# A helical minibinder against LptE

The starting design is a 78-residue helical minibinder against LptE, the LPS-assembly lipoprotein from Burkholderiales. Its second helix lies across a target helix and the neighbouring loops and strands, while its first helix meets that same target helix. All structures and binding effects here are computed rather than measured, and may be mistaken.

Target sequence: MKGNMNTSIRDDGCLSRRALLAAALSAAALAGCGFELRKAPDFAFKSLAVPGTSAFVNTLRRQFRAAGNVELVPIEEQQRADAVLDVLSESRGSAVLSTNSAGQVRELQLRLTMRIRLRTPGGKELMAPTQIEQTRDITYNETAALAKESETELLYRDMQADIAQQTLRRLAAVKSL

Starting design: SPDERLFKQLMRKARRLAREAERKGVDGDPAIRKVVQDIGMLAIQLQVAYDNDPAEFKKLVQQMKAGVDELERLVKAN

Predicted complex (target, then binder):
């Protein structure tokens, strides 16, 4: 009857070693899965001008600064930049998704649409006008109706950040000036 | 802008009036609930119009002002 002794010894040692192995695997998984390459996107341009004063343009500039491998050129000096990123339009929209039997809105879709273009200062097109769009759904109820304004503002800022990240990825796909 | 400042002022006032209605126990009144809902929807529409359409924004702010004035009338009548 050797199985009982082996089972008891294995259980004690397995639990201790399994806990250590589980901790090590969890740490490795978090490091591997949670670690994204922090290397900046590879751009064909070394300097960039981003004309405009909107919150979205400021978000773009902040994200390019965080990338760290592109000089942001002041607008008054844009003729010396390798490229100019034009934000051609910033458009907000909404649509009713559902209503209750009294015709009161229950759900809205919020929409943000940007049109962008990349060119040289001289006007050579590097990336044709491109539309990028994001949506968010917002629930609406009578008891929280007046709080939904702040939630809407936050959702638009979230959409601006997502569109800015998509813009950086699309500009990284431009292979030559 | 003056319209953006008015919007923020109207939102603060609407929130104060809604709290007053709750304190008075009239927040369940169908007329008050409808006006609060209409103001809330206008506020979302103002966020949508914010950078898109200055003329629409101004129009919506005036509609919100009318809604807040009606809310005040209803809450103060109780």
């Amino acid at each position: 009857m050797k199985g009982n002794m082996n089972t008891s010894i294995r259980d004690d040692g397995c639990l201790s070693r399994r806990a250590l192995l589980a901790a090590a695997l969890s740490a490795a998984a978090l490091a591997g899965c949670g670690f994204e390459l922090r290397k900046a996107p590879d751009f064909a341009f070394k300097s960039l001008a981003v004309p405009g004063t909107s919150a979205f343009v400021n978000t773009l500039r902040r994200q390019f600064r965080a990338a760290g491998n592109v000089e942001l050129v002041p607008i008054e000096e844009q003729q010396r930049a390798d490229a100019v990123l034009d934000v051609l339009s910033e458009s907000r929209g909404s649509a009713v998704l559902s209503t209750n039997s009294a015709g009161q809105v229950r759900e809205l879709q919020l929409r943000l649409t940007m049109r962008i273009r990349l060119r040289t200062p001289g006007g050579k097109e590097l990336m044709a006008p491109t539309q990028i769009e994001q949506t968010r759904d917002i629930t609406y109820n009578e008891t929280a109706a007046l709080a939904k304004e702040s939630e809407t503002e936050l959702l638009y800022r979230d959409m601006q950040a997502d569109i800015a990240q998509q813009t950086l990825r699309r500009l990284a796909a431009v292979k030559s000036l | 802008s003056p319209d953006e400042r008015l919007f923020k002022q109207l939102m603060r006032k609407a929130r104060r009036l809604a709290r007053e209605a709750e304190r008075k126990g009239v927040d369940g009144d169908p007329a008050i609930r409808k006006v609060v809902q209409d103001i809330g929807m206008l506020a979302i529409q103002l966020q949508v119009a914010y950078d898109n359409d200055p003329a629409e924004f101004k129009k919506l702010v005036q509609q919100m002002k009318a809604g807040v004035d009606e809310l005040e009338r209803l809450v103060k009548a109780n």

Each mutant changes the binder and is compared with the reference, meaning the best design so far. The starting design is the first reference.

## The second helix and the target's loops

Binder Gln37 hydrogen-bonds to target Gln104 and rests against Tyr140 and Glu142. Is Q37L positive, negative or null for affinity?

Result: Strongly positive, by prediction, and Q37L is carried forward in the new reference. Leu37 gives up the bond to target Gln104 but keeps the same neighbours and its backbone hydrogen bond to Tyr140. Binder Gln45 gains a hydrogen bond to target Ser94. Nonpolar surface beside the tyrosine ring may be worth more than an amide, which must shed water to bind.

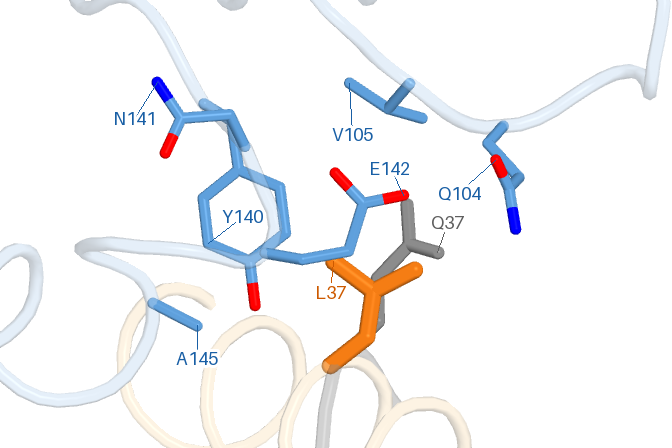
Q37L among target residues including Gln104, Tyr140 and Glu142, with the old side chain gray, the new one orange and the target blue. In every panel, a dashed line is a polar contact in that particular model; the description keeps to bonds found in a majority of the models.

Binder Leu37 lies against target Gln104, Tyr140 and Glu142, while binder Gln47 hydrogen-bonds to target Glu149 and touches Thr152 and Glu153. What follows for target engagement from L37H+Q47V?

Result: Probably no change in engagement, so the reference stays. His37 keeps leucine's neighbours, and Val47 exchanges target Glu149 for Tyr156. Binder Met11 loses target Glu149, and binder Gln45 loses its bond to target Ser94. The changes could each be neutral or could offset one another.

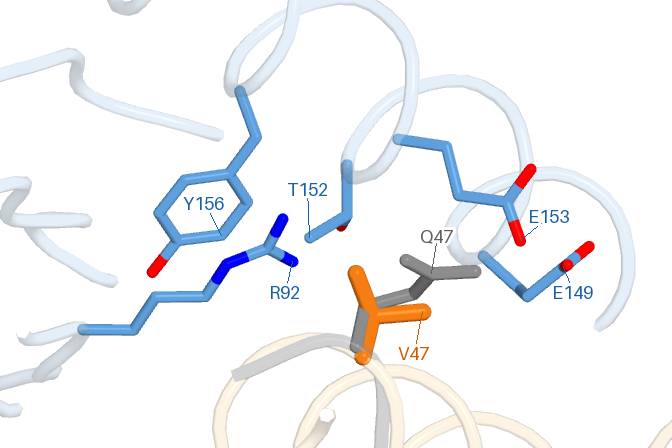
Q47V beside target Glu149, Thr152, Glu153 and Tyr156.

Binder Met41 nestles against target Val105, Leu108 and Tyr140. What would you expect M41E to do to binding strength, if anything?

Result: It is predicted to weaken it greatly. The binder shifts and Glu41 only grazes target Tyr140. Binder Leu37 and Ile44 lose target Tyr140 and Leu108, respectively. A carboxylate is costly to strip of water, and this hydrophobic patch probably offers little in return.

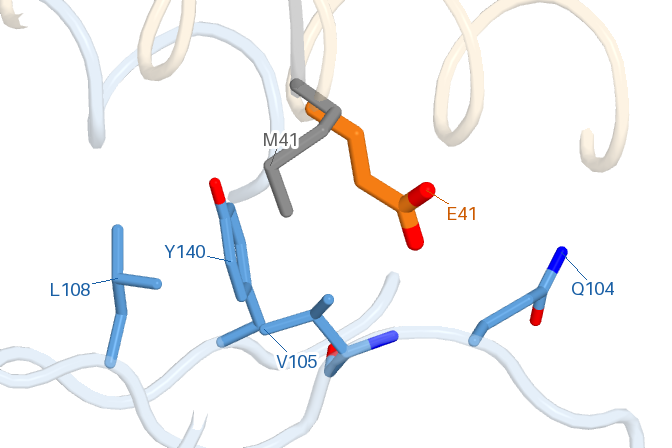
M41E beside target Val105, Leu108 and Tyr140.

## Along the target's helix

Binder Ala14, on the first helix, touches target Leu146. How does A14V rate for affinity: positive, negative or null?

Result: Strongly negative, the prediction suggests. The mutant has no reliable placement on the target, so its contacts are unknown. Valine's branched side chain may need more room than this junction allows.

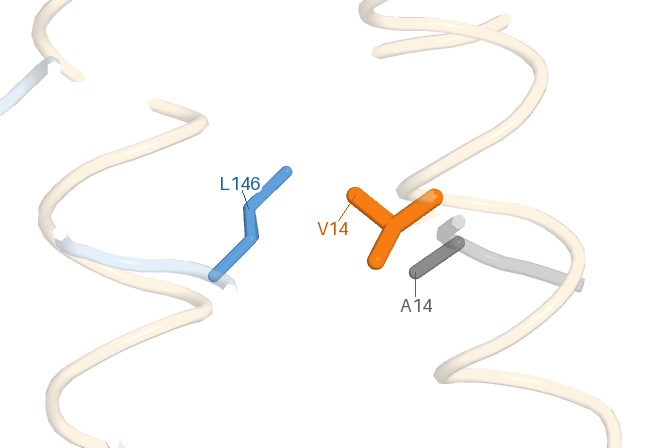
A14V beside target Leu146.

Binder Gly40 brushes target Tyr140, Ala145 and Leu146, and binder Val48 rests on target Arg92, Gly93 and Tyr156. What consequence do you predict for engagement from G40N+V48Y?

Result: Much weaker engagement is expected, and no dependable bound arrangement emerges. Both changes add bulk at the interface, so crowding is plausible, but this mutant cannot apportion the blame.

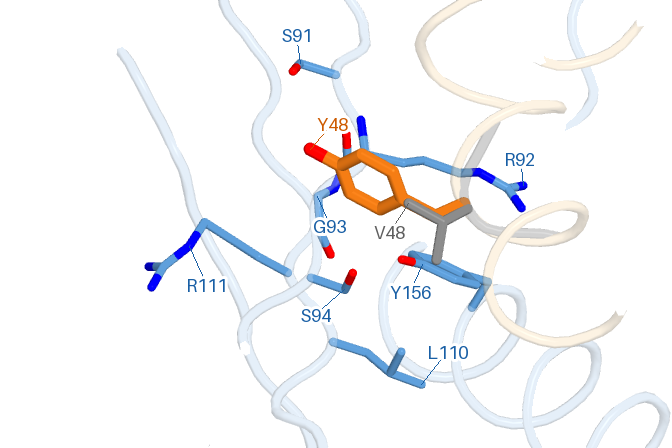
V48Y, laid onto the reference pose, near target Arg92, Gly93 and Tyr156.

Binder Leu46 has no lasting contact with the target, while binder Gln47 hydrogen-bonds to target Glu149 and touches Thr152 and Glu153. What, if anything, would L46A+Q47V do to binding strength?

Result: It is predicted to strengthen it, and both changes join Q37L in the new reference. Val47 keeps the backbone hydrogen bond to target Arg92 and lies against Glu149, Thr152, Glu153 and Tyr156. Binder Ala46 stays off the interface. Binder Met11 gains target Leu146, and binder Asp51 forms a salt bridge with target Arg92. Binder Met41 and Ile44 lose target Leu108, and binder Asn52 stops resting against target Arg92. Compact valine may fit the helix surface well, and alanine favors helices, but neither change is tested alone.

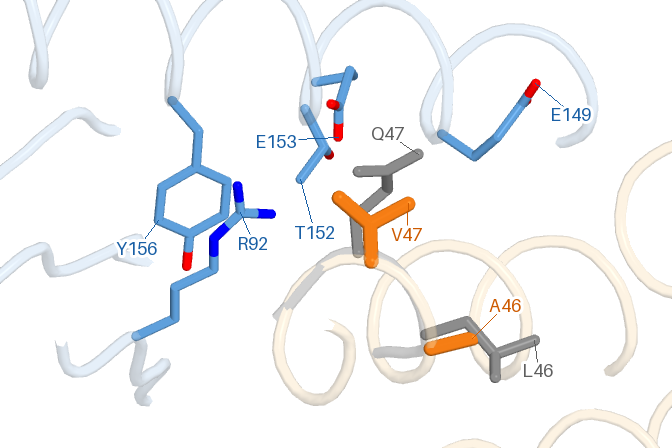
L46A+Q47V with target Arg92, Glu149, Thr152, Glu153 and Tyr156.

Binder Arg15 lies against target Leu146, hydrogen-bonds to its backbone and forms a salt bridge with target Glu149. Would you rate R15Y positive, negative or null for affinity?

Result: Strongly negative, as computed, with no trustworthy placement of the binder. Tyrosine lacks arginine's charge and flexible reach, so it probably cannot serve both the backbone oxygen and the acid.

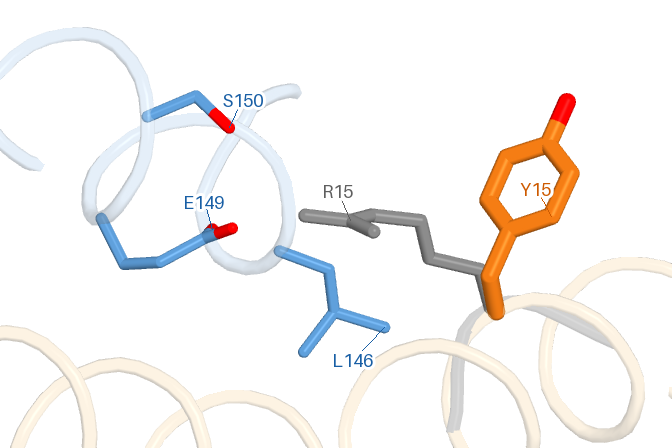
R15Y, laid onto the reference pose, near target Leu146, Glu149 and Ser150.

## Where the target's loop meets its helix

Binder Leu37 now touches target Gln104, Tyr140, Asn141 and Glu142. How would L37Y affect target engagement?

Result: Engagement is predicted to stay about the same, and leucine remains. Tyr37 keeps target Gln104 and Tyr140 and hydrogen-bonds to the backbone of Val105, but loses Asn141 and Glu142. Binder Met41 and Ile44 regain target Leu108. The gains and losses seem to balance.

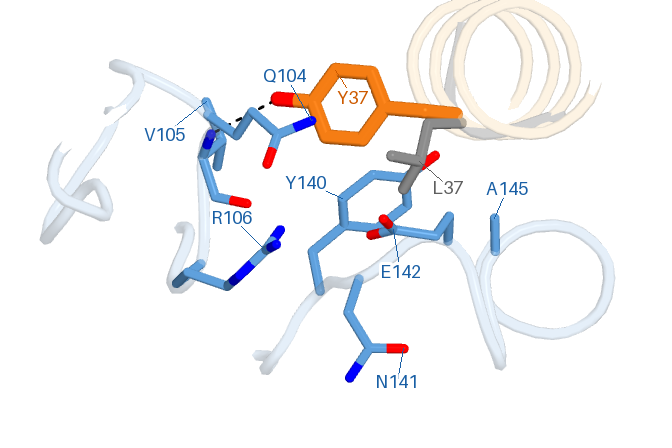
L37Y beside target Gln104, Val105 and Tyr140.

Binder Arg15 holds target Leu146 and Glu149, and binder Arg33 forms a salt bridge with target Glu142. What would you expect of binding strength with R15N+R33N?

Result: A large predicted drop. Neither asparagine keeps a stable contact, the binder shifts, and its Val47 loses target Glu149. Short, neutral side chains probably cannot replace the charge pairing, though each change's share is unknown.

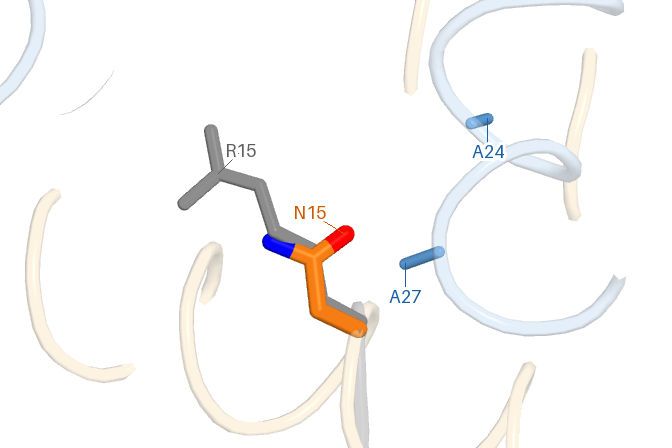
R15N, with the reference binder laid onto the new pose, near target Ala24 and Ala27.

Binder Arg15 spans target Leu146 and Glu149, while binder Leu37 sits by target Gln104 and the Tyr140 loop. Is R15I+L37Y positive, negative or null for affinity?

Result: Strongly negative, by prediction. Ile15 still touches target Leu146 but makes neither the hydrogen bond nor the salt bridge. Tyr37 again bonds to the backbone of target Val105, and binder Met41 and Ile44 regain target Leu108. Since L37Y alone is about neutral, R15I is the likelier cause.

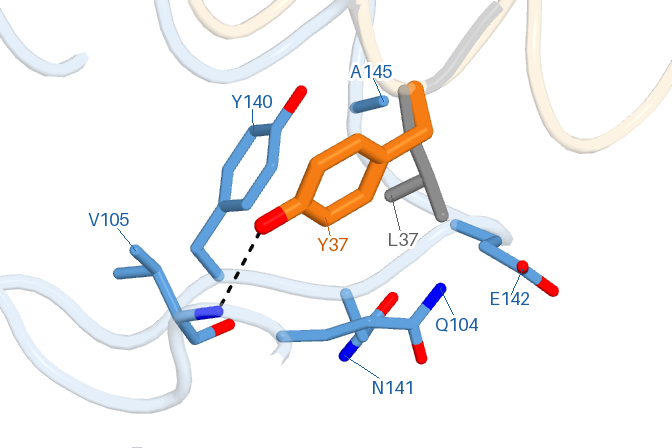
L37Y beside target Gln104, Val105, Tyr140 and Glu142.

Binder Arg15 and Ile39 both touch target Leu146, and the arginine also pairs with target Glu149. What do you predict for engagement with R15M+I39L?

Result: Much weaker engagement is expected, and the binder finds no convincing position. Methionine is long but uncharged, which fits the other losses at position 15, although reshaping position 39 may also contribute.

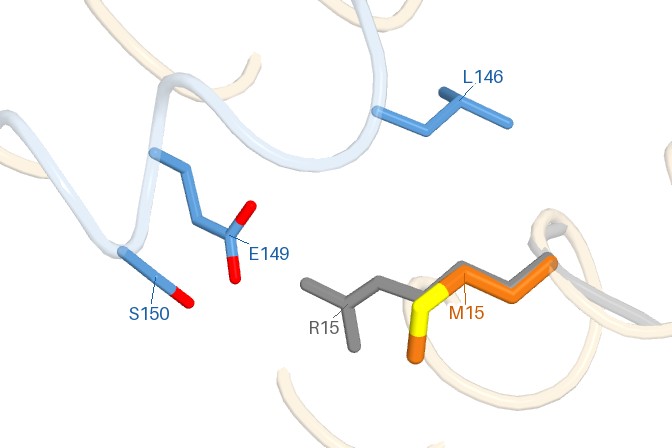
R15M, laid onto the reference pose, near target Leu146, Glu149 and Ser150.

## The edges and centre of the interface

Binder Asn52, in a loop, touches target Ser91 and hydrogen-bonds to the backbone of Arg92. What would N52S do to binding strength, if anything?

Result: Next to nothing is predicted, and the reference stays. Ser52 loses the hydrogen bond and only skims target Glu90 and Arg92. At this edge, water may readily replace the lost bond.

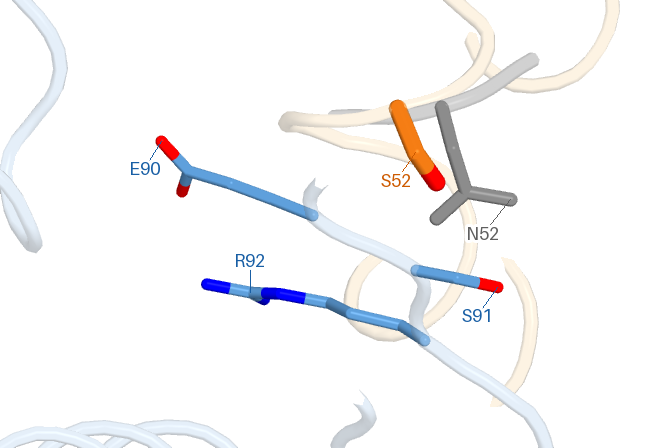
N52S beside target Glu90, Ser91 and Arg92.

Binder Gly40 sits lightly against target Tyr140, Ala145 and Leu146. How would you rate G40E for affinity: positive, negative or null?

Result: Strongly negative, as modelled, and the bound position becomes uncertain. Glycine probably lets the binder's helix approach closely, leaving little room for a side chain. That would also fit G40N+V48Y, though glutamate's charge may add a penalty of its own.

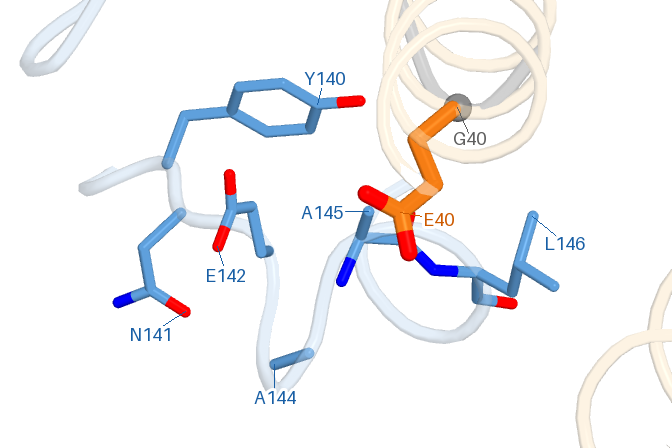
G40E, laid onto the reference pose, near target Tyr140, Ala145 and Leu146.

Binder Arg33 leans on target Glu142 and forms a salt bridge with it. What consequence would R33K have for engagement?

Result: Probably no change in engagement, so arginine stays. Lys33 keeps the positive charge but makes only glancing contact with target Glu142, which suggests that a close salt bridge is dispensable here.

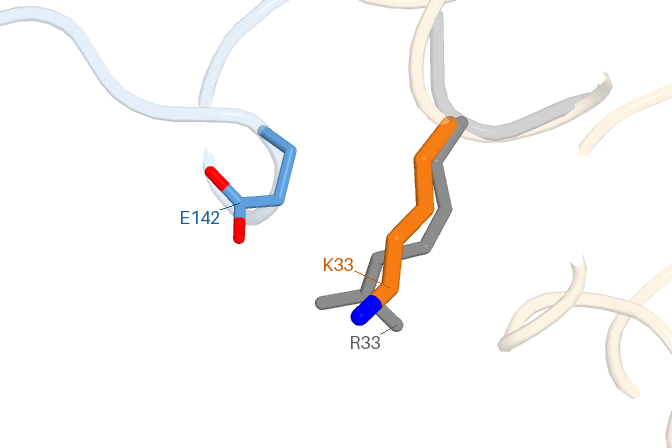
R33K beside target Glu142.

Binder Gln45 hydrogen-bonds to target Ser94, while Glu70, on the binder's third helix, has no persistent target contact. What do you expect Q45M+E70K to do to binding strength?

Result: It is predicted to weaken it greatly. Neither new residue holds onto the target, although binder Ile44 and Asn52 regain packing with target Leu108 and Arg92, respectively. The contacts explain this poorly: the bond to Ser94 also disappears in L37H+Q47V without a net cost. Neither change can be singled out.

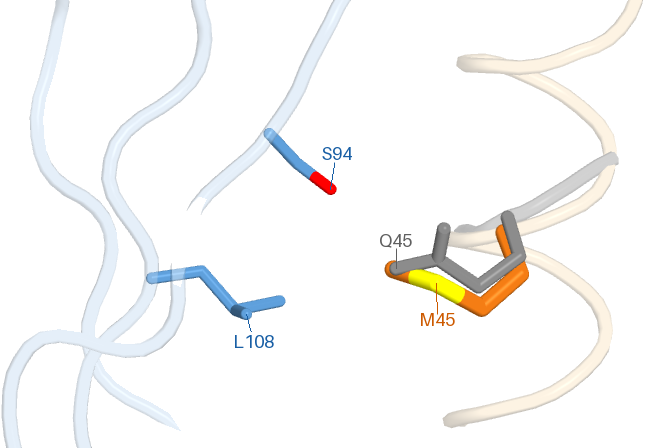
Q45M beside target Ser94 and Leu108.

Binder Met41 rests on target Val105 and Tyr140, and its backbone hydrogen-bonds to that tyrosine. Is M41V positive, negative or null for affinity?

Result: Strongly negative, the prediction says. Val41 keeps those contacts and binder Ile44 regains target Leu108, but binder Ala43 and Val47 lose target Glu149 and Tyr156, respectively. These differences hardly explain so large a drop. Short, branched valine may fill the patch less well or suit the helix less than methionine does.

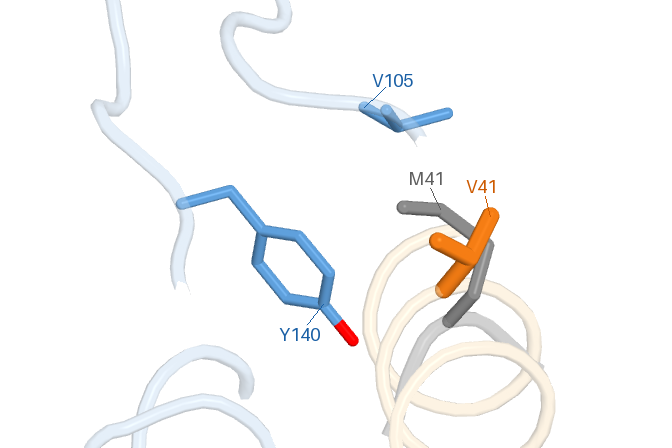
M41V beside target Val105 and Tyr140.

Binder Arg15 bonds to the backbone of target Leu146 and pairs with Glu149. What do you predict for engagement from R15I alone?

Result: Much weaker engagement is computed, with no reliable bound arrangement. R15I is thus enough to produce a large loss without L37Y, probably because a hydrophobic side chain cannot replace arginine's polar bonds.

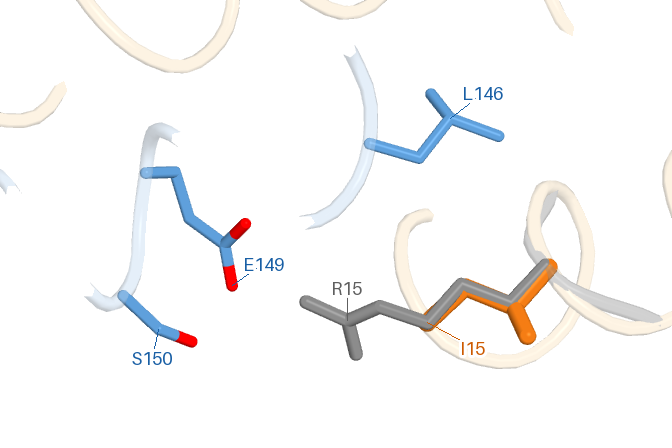
R15I, laid onto the reference pose, near target Leu146, Glu149 and Ser150.

## The whole interface

The best design in the series carries Q37L+L46A+Q47V. It is predicted to bind far better than the start, and its interface is modelled with confidence.

Final design: SPDERLFKQLMRKARRLAREAERKGVDGDPAIRKVVLDIGMLAIQAVVAYDNDPAEFKKLVQQMKAGVDELERLVKAN

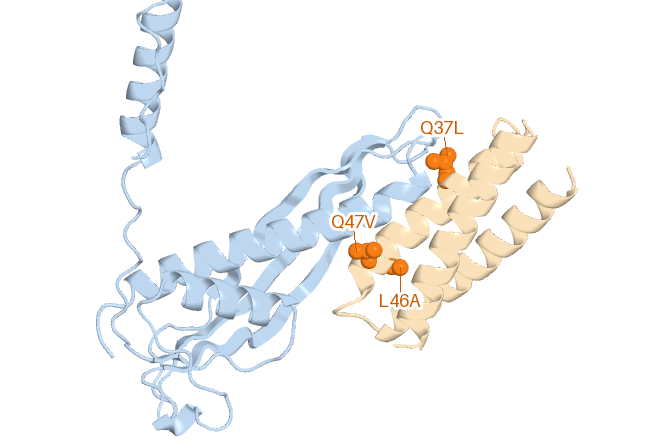
The final complex, with the target pale blue, the binder pale orange and the side chains changed by Q37L+L46A+Q47V as orange spheres.

What does this target want from a binder? Around target Tyr140, the predictions favor nonpolar surface. Binder position 37 does better with leucine than glutamine, and about equally well with tyrosine. Position 41 favors long, flexible methionine, with glutamate and valine both to be avoided.

Along the target helix, they favor arginine at binder position 15, reaching target Glu149 and the backbone of Leu146. Every mutant that replaces it fares far worse. They also favor keeping binder Ala14 and Gly40 small, so added bulk beside target Leu146 is best avoided.

Farther along, the predictions favor binder Ala46 and Val47 together, with the valine against target Thr152 and Tyr156, and they disfavor the pair Q45M+E70K. The edges appear more forgiving, accepting arginine or lysine at binder position 33 and asparagine or serine at position 52.